Fitting an antibody to a methionine-rich helical surface

Methionine side chains are greasy and flexible, and glycines leave the backbone of a helix exposed. A surface rich in both asks a binder to cover pliable nonpolar patches and shallow hollows while accommodating the charged and polar groups among them. That is the problem posed by this site on the DUF1059 domain-containing protein from Actinomycetota, and the binder here is an antibody Fv.

Target sequence: MKSMTCNQLGGACEQIFSGETFDELASQSQRHGKEMFGANDGPHMAAMGKMMELMNSGEMDSWMAARKAEFEAL

Starting design: VH: EVQLQQSGPELVKPGASVKISCKASGYTFKNYFLHWVKQSHGKSLEWVGYTVASFDVTGYNQKFKSKATLTLDNSSRTAYMELRSLTSEDSAVYYCVRVDYYRGAYVFRYWGQGTTLTVSS VL: DIKMTQSPSSMYASLGERVTITCKASQGISNELSWFQQKPGKSPKTLIYRASSLEDGVPSRFSGSGSGQDYSLTISSLEYEDMGIYYCLQTYLFPATFGAGTKLELK

Predicted starting complex, target first:
């Protein structure tokens, strides 16, 4: 059982996600993000914007690999 | 070249519904915010809401939540705004806008040409 | 909701004149303010984002300044093509909200 925060996974808060795999944490983070976007939460919308910049610059794969490495080191 | 091509003008009766489309080209549609803006009487601007295809997310201005439904079709790179229970107060020009998150700020960068909606009896 | 109070509602100015349009937010908006120009029959066009950053392709005679609640758009030397309506927009707190607009006309 390993834990990372919403902020560590590209979000905008200290919500904690826990699981056995990185994919489990990523799924929890995405579900939480979707709730925040529907509420027009400014900080999470800004975080989503940053993620979109990474996708458009081709940097998303390396960013995700770094997050997964952080998970594995826990 | 980035383009947002909106559907043509609509003349409708009170109580009806209308669906305005916004077809995007020249960019990776799923990776950008698409916002909607209402302009009443050629001047007053109001933010309606937004959609993001890659996250299947929609957010609304509470003022429009019972009036508008915002949807996306990523395969056709088209956004839609449905307006229901139309009244004369819904008569306006409606814009779709690609909004970039750039250097820490929202930039309303590319605007569709607008769709004029006229509601009259 | 954050109210944006834009002044003046309209104005006349001469070619070459320095023009200043202001927006006041009902609370601090941390420079999350944009300025737009709209010409008759056209869609709005972004001039300034993040209070002071000039959008690509916009003439350098346009500038933005301000912080907190108080923001300004300045045209250093008015040109004929600058006629139109100018709007501010805050994106600090959603719903995003626009100023009421300033109509700029030549004398």
């Amino acid at each position: 059982m390993k834990s990372m925060t919403c902020n560590q996974l590209g979000g905008a808060c200290e919500q904690i996600f826990s699981g056995e795999t990185f994919d489990e944490l990523a799924s929890q983070s995405q579900r939480h993000g979707k709730e925040m976007f529907g509420a027009n939460d400014g900080p999470h919308m800004a975080a989503m914007g940053k993620m979109m910049e990474l996708m458009n610059s081709g940097e998303m794969d390396s960013w995700m690999a770094a997050r997964k490495a952080e998970f594995e080191a826990l | 070249e980035v383009q947002l091509q909106q559907s043509g003008p609509e003349l409708v009766k009170p109580g009806a519904s209308v669906k305005i489309s916004c077809k995007a080209s020249g960019y990776t549609f799923k990776n950008y915010f698409l916002h909607w803006v209402k302009q009443s009487h050629g001047k007053s601007l109001e933010w309606v809401g937004y959609t993001v295809a890659s996250f299947d997310v929609t957010g609304y201005n509470q003022k429009f939540k019972s009036k508008a439904t915002l949807t996306l079709d990523n395969s056709s790179r088209t956004a839609y705004m449905e307006l229901r229970s139309l009244t004369s107060e819904d008569s306006a020009v409606y814009y779709c806008v690609r909004v970039d998150y750039y250097r820490g700020a929202y930039v309303f960068r590319y605007w569709g040409q607008g769709t004029t909606l006229t509601v009259s009896s | 909701d954050i109210k944006m109070t834009q002044s003046p509602s309209s104005m006349y100015a001469s070619l070459g004149e320095r023009v200043t349009i202001t927006c006041k937010a009902s609370q601090g908006i941390s420079n999350e303010l944009s300025w737009f120009q709209q010409k008759p029959g056209k869609s709005p066009k972004t001039l300034i984002y993040r209070a002071s950053s000039l959008e690509d392709g916009v003439p350098s005679r346009f500038s933005g300044s301000g912080s907190g609640q108080d923001y300004s758009l300045t045209i250093s030397s008015l040109e004929y093509e600058d006629m139109g309506i100018y709007y501010c927009l805050q994106t600090y707190l959603f719903p995003a909200t626009f100023g009421a607009g300033t109509k700029l006309e030549l004398k």

All structures are predictions, and effects on binding are computed from their interfaces, not measured. Residues are numbered sequentially along each chain. Antibody residues are marked heavy or light, and all others belong to the target. Each variant is made from the best design so far, the incumbent, and compared with it.

The first variant has arginine in place of heavy Tyr50, a CDR-H2 residue that lies against target Met45 and Met48 and hydrogen bonds to the Phe37 backbone. The mutation is predicted to be harmless but brings no gain, so it is not kept. Arginine preserves the backbone bond, touches Phe37 and Met45, and adds a hydrogen bond to Asn40, perhaps offsetting the loss of the ring.

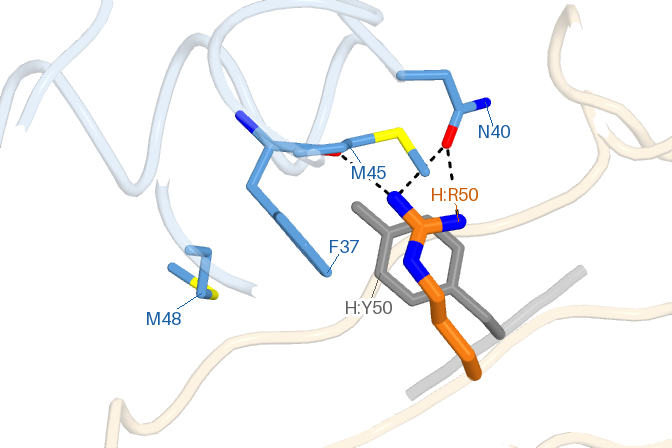
Arginine in place of heavy Tyr50, with the old side chain gray, the new one orange, and target Phe37, Asn40, Met45 and Met48 blue. Here and below, any dashes link polar atoms that lie close in one sampled model; the text goes by what most predictions agree on, which may be fewer bonds.

Next, leucine in place of heavy Tyr50 is paired with arginine in place of heavy Asn31, a CDR-H1 residue hydrogen bonded to target Asn56. This variant is expected to be a weaker binder. Arginine reaches Met55 and Asn56 but bonds to the latter only through backbone, while leucine touches just Phe37. Either mutation could be responsible.

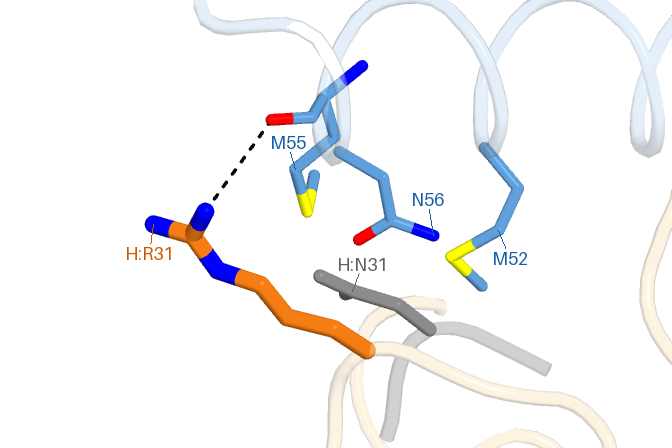
Arginine in place of heavy Asn31, beside target Met52, Met55 and Asn56.

In CDR-H3, heavy Tyr101 rests on target Ala46, Gly49 and Lys50. With lysine in its place, the modelled interface deteriorates. No reliable pose emerges, but a flexible cation may be a poor substitute for a flat ring, especially beside another lysine.

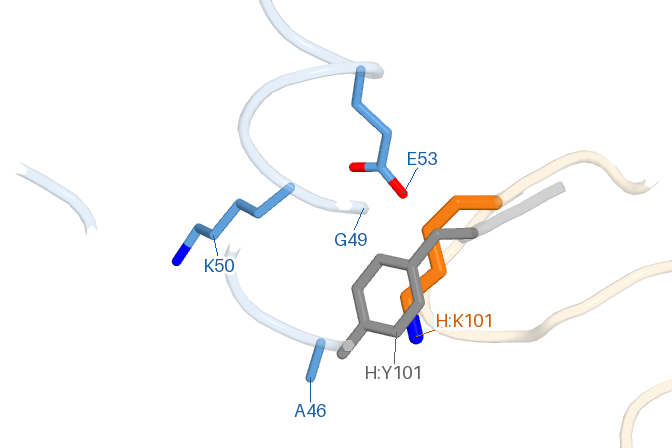
Lysine in place of heavy Tyr101, with target Ala46, Gly49, Lys50 and Glu53.

Another variant combines glutamate in place of heavy Asn31, the partner of target Asn56, with isoleucine in place of heavy Tyr106. That CDR-H3 tyrosine touches Met45 and hydrogen bonds to the backbone of Met45 and Ala46. The pair is predicted to be very harmful, and the complex cannot be placed with confidence. Isoleucine has no hydroxyl to offer the backbone, though its effect cannot be separated from that of the new charge.

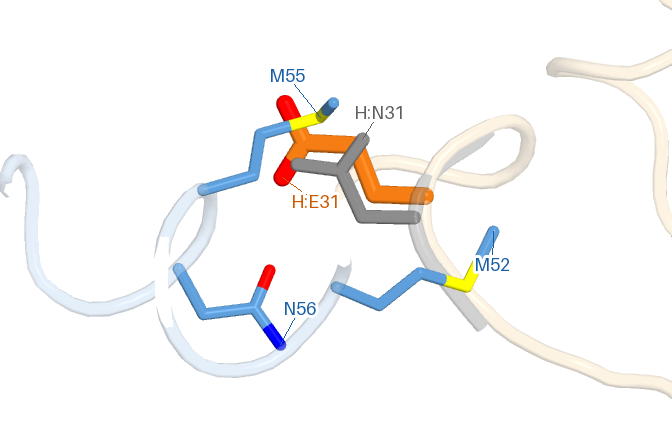
Glutamate in place of heavy Asn31, near target Met52, Met55 and Asn56.

Tryptophan in place of heavy Tyr101 brings a larger ring to the patch formed by target Ala46, Gly49 and Lys50. A weaker binder is expected. Tryptophan keeps those contacts and also reaches Glu53, so the contacts alone do not explain the loss. Touching more of the target need not mean fitting it better.

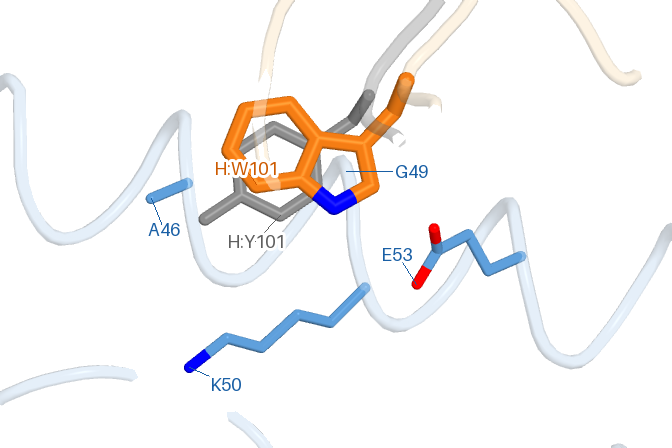
Tryptophan in place of heavy Tyr101, with target Ala46, Gly49, Lys50 and Glu53.

Serine in place of heavy Tyr101 puts a small side chain on the same patch. It comes with leucine in place of heavy Asp56, which forms a salt bridge from CDR-H2 to target Lys34. Together they are predicted to be harmful. Serine touches Gly49 and hydrogen bonds to Glu53 but gives up Ala46 and Lys50, and leucine finds no lasting partner. Both losses may contribute.

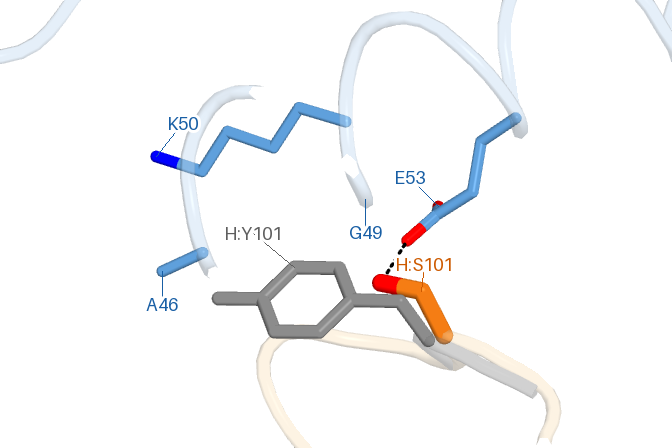
Serine in place of heavy Tyr101, with target Ala46, Gly49, Lys50 and Glu53.

The next variant has glycine in place of heavy Tyr32, which contacts target Asn56, and leucine in place of heavy Val57, which contacts Phe37. The modelled interface deteriorates. Glycine only grazes Met52, and although leucine meets both Lys34 and Phe37, the neighbouring salt bridge from heavy Asp56 disappears. The cause could be the missing ring, crowding by leucine, or both.

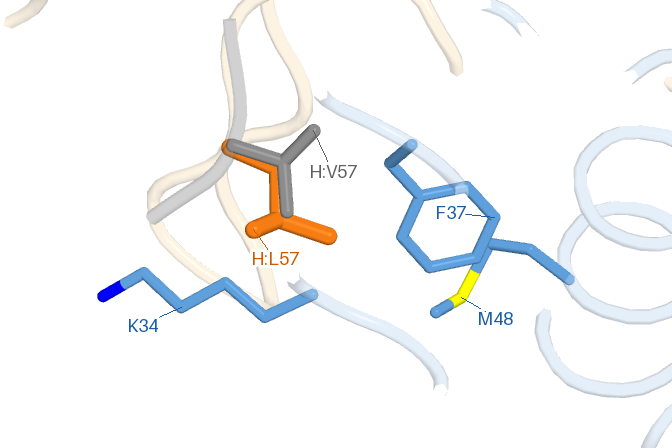
Leucine in place of heavy Val57, beside target Lys34, Phe37 and Met48.

Aspartate in place of heavy Tyr101 sets a negative charge where the ring meets target Ala46, Gly49 and Lys50. This variant is expected to be a much weaker binder, and it yields no trustworthy pose. Any attraction to Lys50 seems unable to replace a ring of the appropriate size lying on the helix. The starting design is still the incumbent.

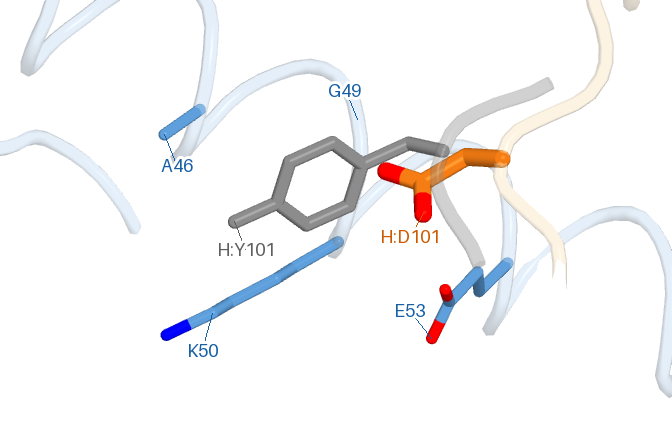
Aspartate in place of heavy Tyr101, with target Ala46, Gly49, Lys50 and Glu53.

In CDR-L3, light Phe94 sits against target Asn40 and Met45. With tryptophan in its place, the modelled interface improves, and this variant becomes the incumbent. The larger ring has the same partners and may cover them more fully. Among the shifts elsewhere, heavy Tyr106 gains packing and a backbone hydrogen bond at Gly49, while heavy Tyr50 loses its bond to Phe37.

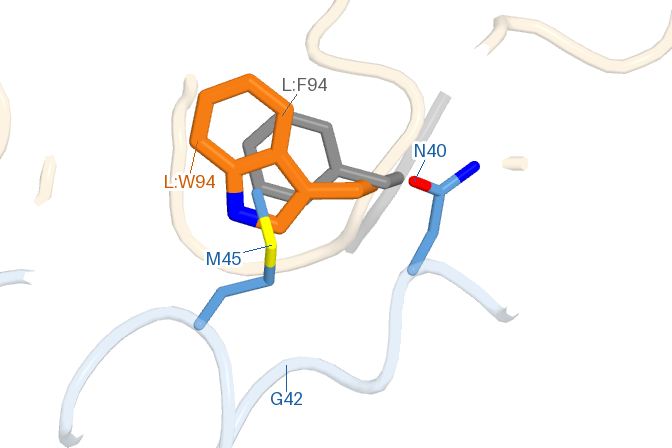
Tryptophan in place of light Phe94, near target Asn40, Gly42 and Met45.

Two CDR-H2 mutations follow: serine in place of heavy Asp56, the salt bridge partner of target Lys34, and asparagine in place of heavy Gly59, which just brushes Asn40. The combination is predicted to be very harmful. With no dependable structure to inspect, the lost charge and the added bulk both remain plausible causes.

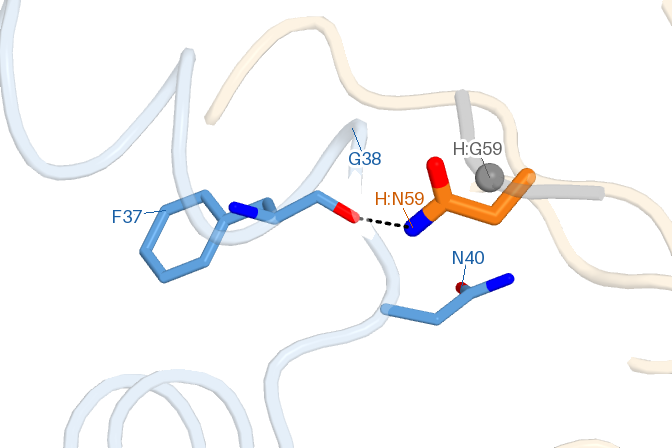
Asparagine in place of heavy Gly59, near target Phe37, Gly38 and Asn40.

Methionine in place of heavy Gly59 alters that position near target Asn40 on its own. The modelled interface deteriorates sharply, and the pose is uncertain. The likely lesson is that there is little room for a side chain here, or that the backbone needs a shape that glycine permits.

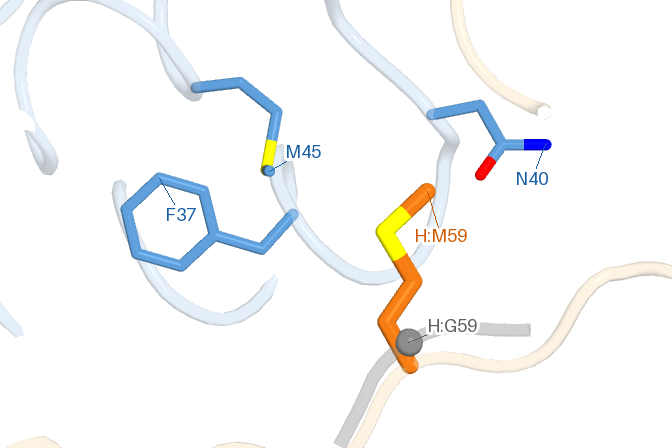
Methionine in place of heavy Gly59, near target Phe37, Asn40 and Met45.

Another variant carries serine in place of heavy Phe29, which has no consistent target contact, and serine in place of heavy Tyr50, which leans on Met45 and Met48. It is expected to be a stronger binder, and both mutations join the incumbent. Heavy Ser29 touches and hydrogen bonds to Asn56, whereas heavy Ser50 hardly reaches the target. Heavy Asn31 gains contact with Met52 and Asn56, and heavy Phe33 trades Met48 for Phe37. Removing the rings may let the loops settle differently, but neither mutation can be credited alone.

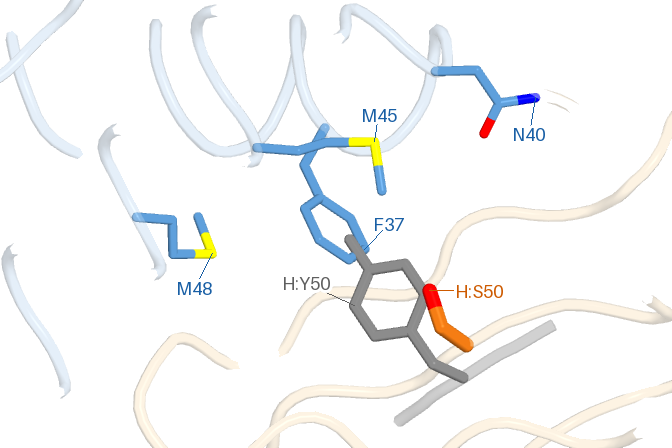
Serine in place of heavy Tyr50, with target Phe37, Asn40, Met45 and Met48.

Valine in place of heavy Ser54 changes a CDR-H2 residue that only skims target Met52 and Met55. The mutation is predicted to be helpful and is carried forward. Valine packs against both methionines, and neighbouring heavy Phe55 gains contact with Met55, although some CDR-H1 packing is lost. A small nonpolar side chain probably suits this greasy patch better than a hydroxyl does.

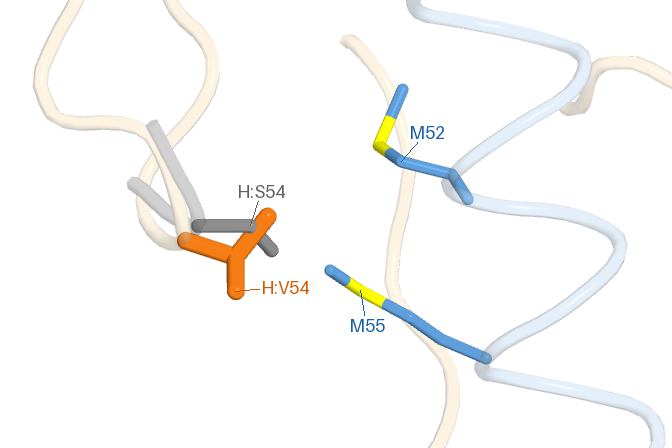
Valine in place of heavy Ser54, beside target Met52 and Met55.

Tyrosine in place of heavy Phe33 adds a hydroxyl to a CDR-H1 ring that contacts target Phe37, Gly49 and Met52. The modelled interface holds about level, and the incumbent stays. Tyrosine retains the packing and hydrogen bonds to the backbone of Met45 and Gly49. Those bonds may merely repay the cost of taking the hydroxyl out of water.

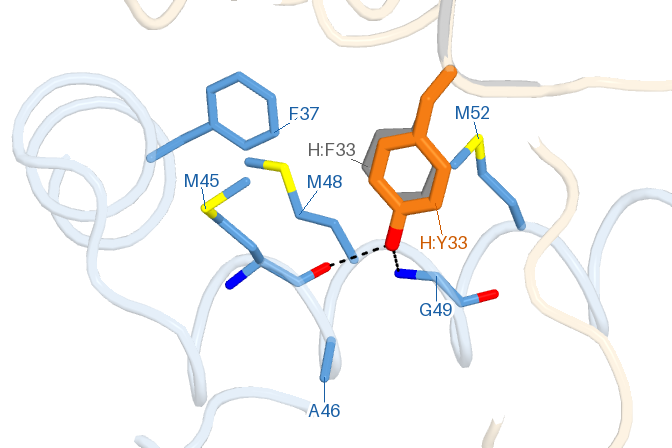
Tyrosine in place of heavy Phe33, among target Phe37, Met45, Ala46, Met48, Gly49 and Met52.

Heavy Thr58 in CDR-H2 makes only glancing contact with target Phe37 and Gly38. Alanine in its place is predicted to be harmless, without enough benefit to be kept. It stays just as peripheral, which suggests that this side chain contributes little.

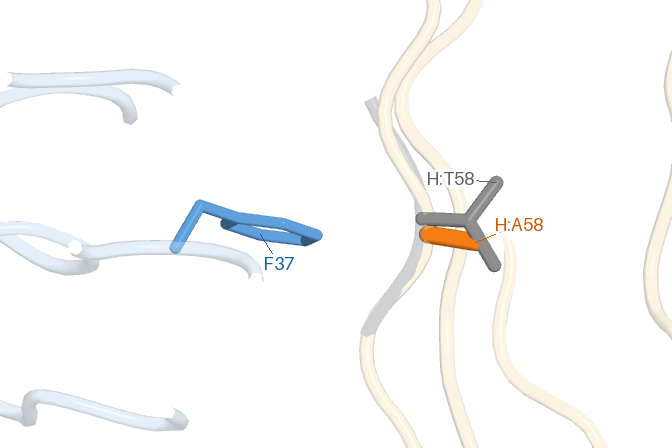
Alanine in place of heavy Thr58, near target Phe37.

Serine in place of light Trp94 swaps the ring on target Asn40 and Met45 for a small polar group. A far weaker binder is expected. Serine still touches Asn40 but not Met45, and heavy Trp47 in the framework loses its own contact with Asn40. Covering Met45 appears to be an important job of this position.

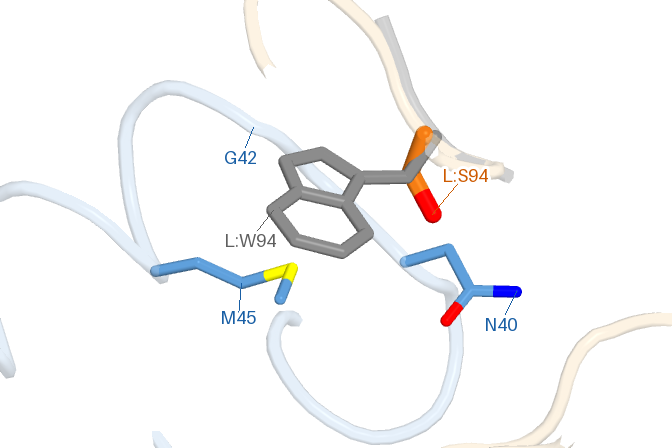
Serine in place of light Trp94, near target Asn40, Gly42 and Met45.

Arginine in place of heavy Asn31, which now touches target Met52 and hydrogen bonds to Asn56, is combined with isoleucine in place of heavy Tyr101, still on Ala46, Gly49 and Lys50. The pair is predicted to be very harmful, and no convincing pose results. This agrees with earlier variants at both positions, but the blame cannot be divided.

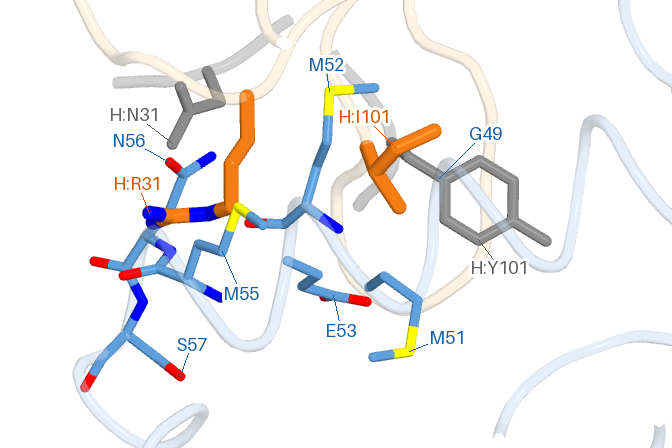
Arginine in place of heavy Asn31 and isoleucine in place of heavy Tyr101, laid onto the earlier design's pose near target Gly49, Met52, Glu53, Met55 and Asn56.

Alanine in place of heavy Thr58, at the edge of target Phe37 and Gly38, is also tried with phenylalanine in place of light Trp94, which covers Asn40 and Met45. Predicted binding is about the same, so the incumbent stands. Both new residues keep their predecessors' contacts. Since the alanine alone is neutral, either ring seems adequate in this background, despite tryptophan's earlier advantage.

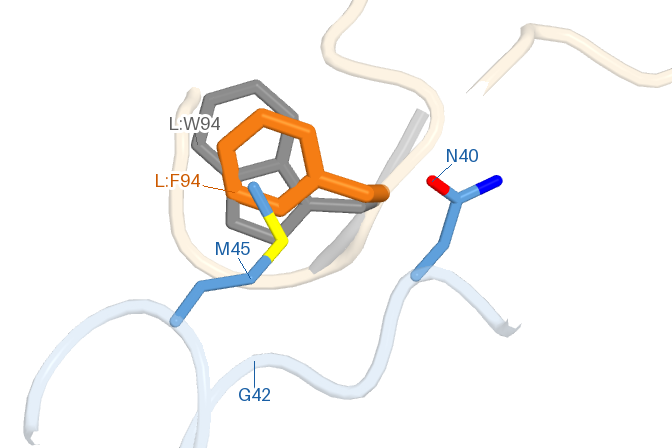
Phenylalanine in place of light Trp94, near target Asn40, Gly42 and Met45.

The best design overall has serine in place of both heavy Phe29 and heavy Tyr50, valine in place of heavy Ser54, and tryptophan in place of light Phe94. Its interface is modelled with confidence, and it is expected to be a much stronger binder than the starting design.

Final design: VH: EVQLQQSGPELVKPGASVKISCKASGYTSKNYFLHWVKQSHGKSLEWVGSTVAVFDVTGYNQKFKSKATLTLDNSSRTAYMELRSLTSEDSAVYYCVRVDYYRGAYVFRYWGQGTTLTVSS VL: DIKMTQSPSSMYASLGERVTITCKASQGISNELSWFQQKPGKSPKTLIYRASSLEDGVPSRFSGSGSGQDYSLTISSLEYEDMGIYYCLQTYLWPATFGAGTKLELK

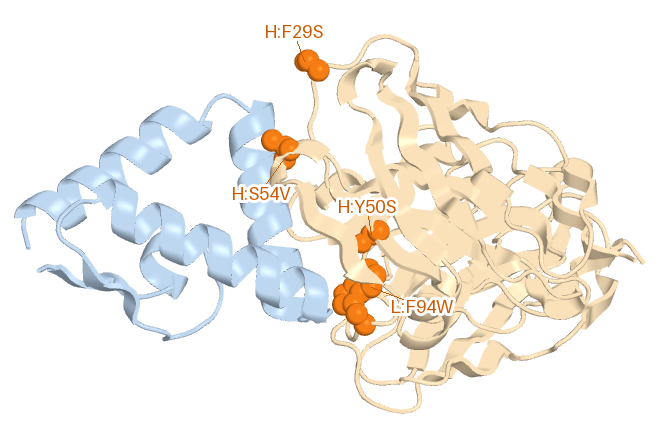
The whole final complex, with the target pale blue, the binder pale orange, and side chains that differ from the start as orange spheres.

For this target, the predictions favor nonpolar cover over Phe37, Met48, Met52 and Met55, supplied by the rings of heavy Phe33 and Phe55 and by valines at heavy 52, 54 and 57. They favor an aromatic ring at light 94 against Asn40 and Met45, and tyrosine at heavy 101, lying over Ala46, Gly49 and Lys50, above every replacement tried. Hydrogen bonds complete the interface: heavy Asn31 to Asn56, heavy Tyr106 to the Ala46 backbone, and the backbones of heavy Tyr60 and heavy Arg103 to Asn40 and Glu53, respectively. Serines at heavy 29 and 50 are favored as a pair, though neither is a main contact in the final model.

The predictions argue against bulk at heavy Gly59, charge at heavy 101 and a small polar residue at light 94. Variants replacing heavy Asn31, Asp56 or Tyr106 also fare poorly, though always alongside another mutation. Extra hydrogen bonds alone bring no clear predicted gain, and the single mutations that help both add nonpolar surface against a target methionine.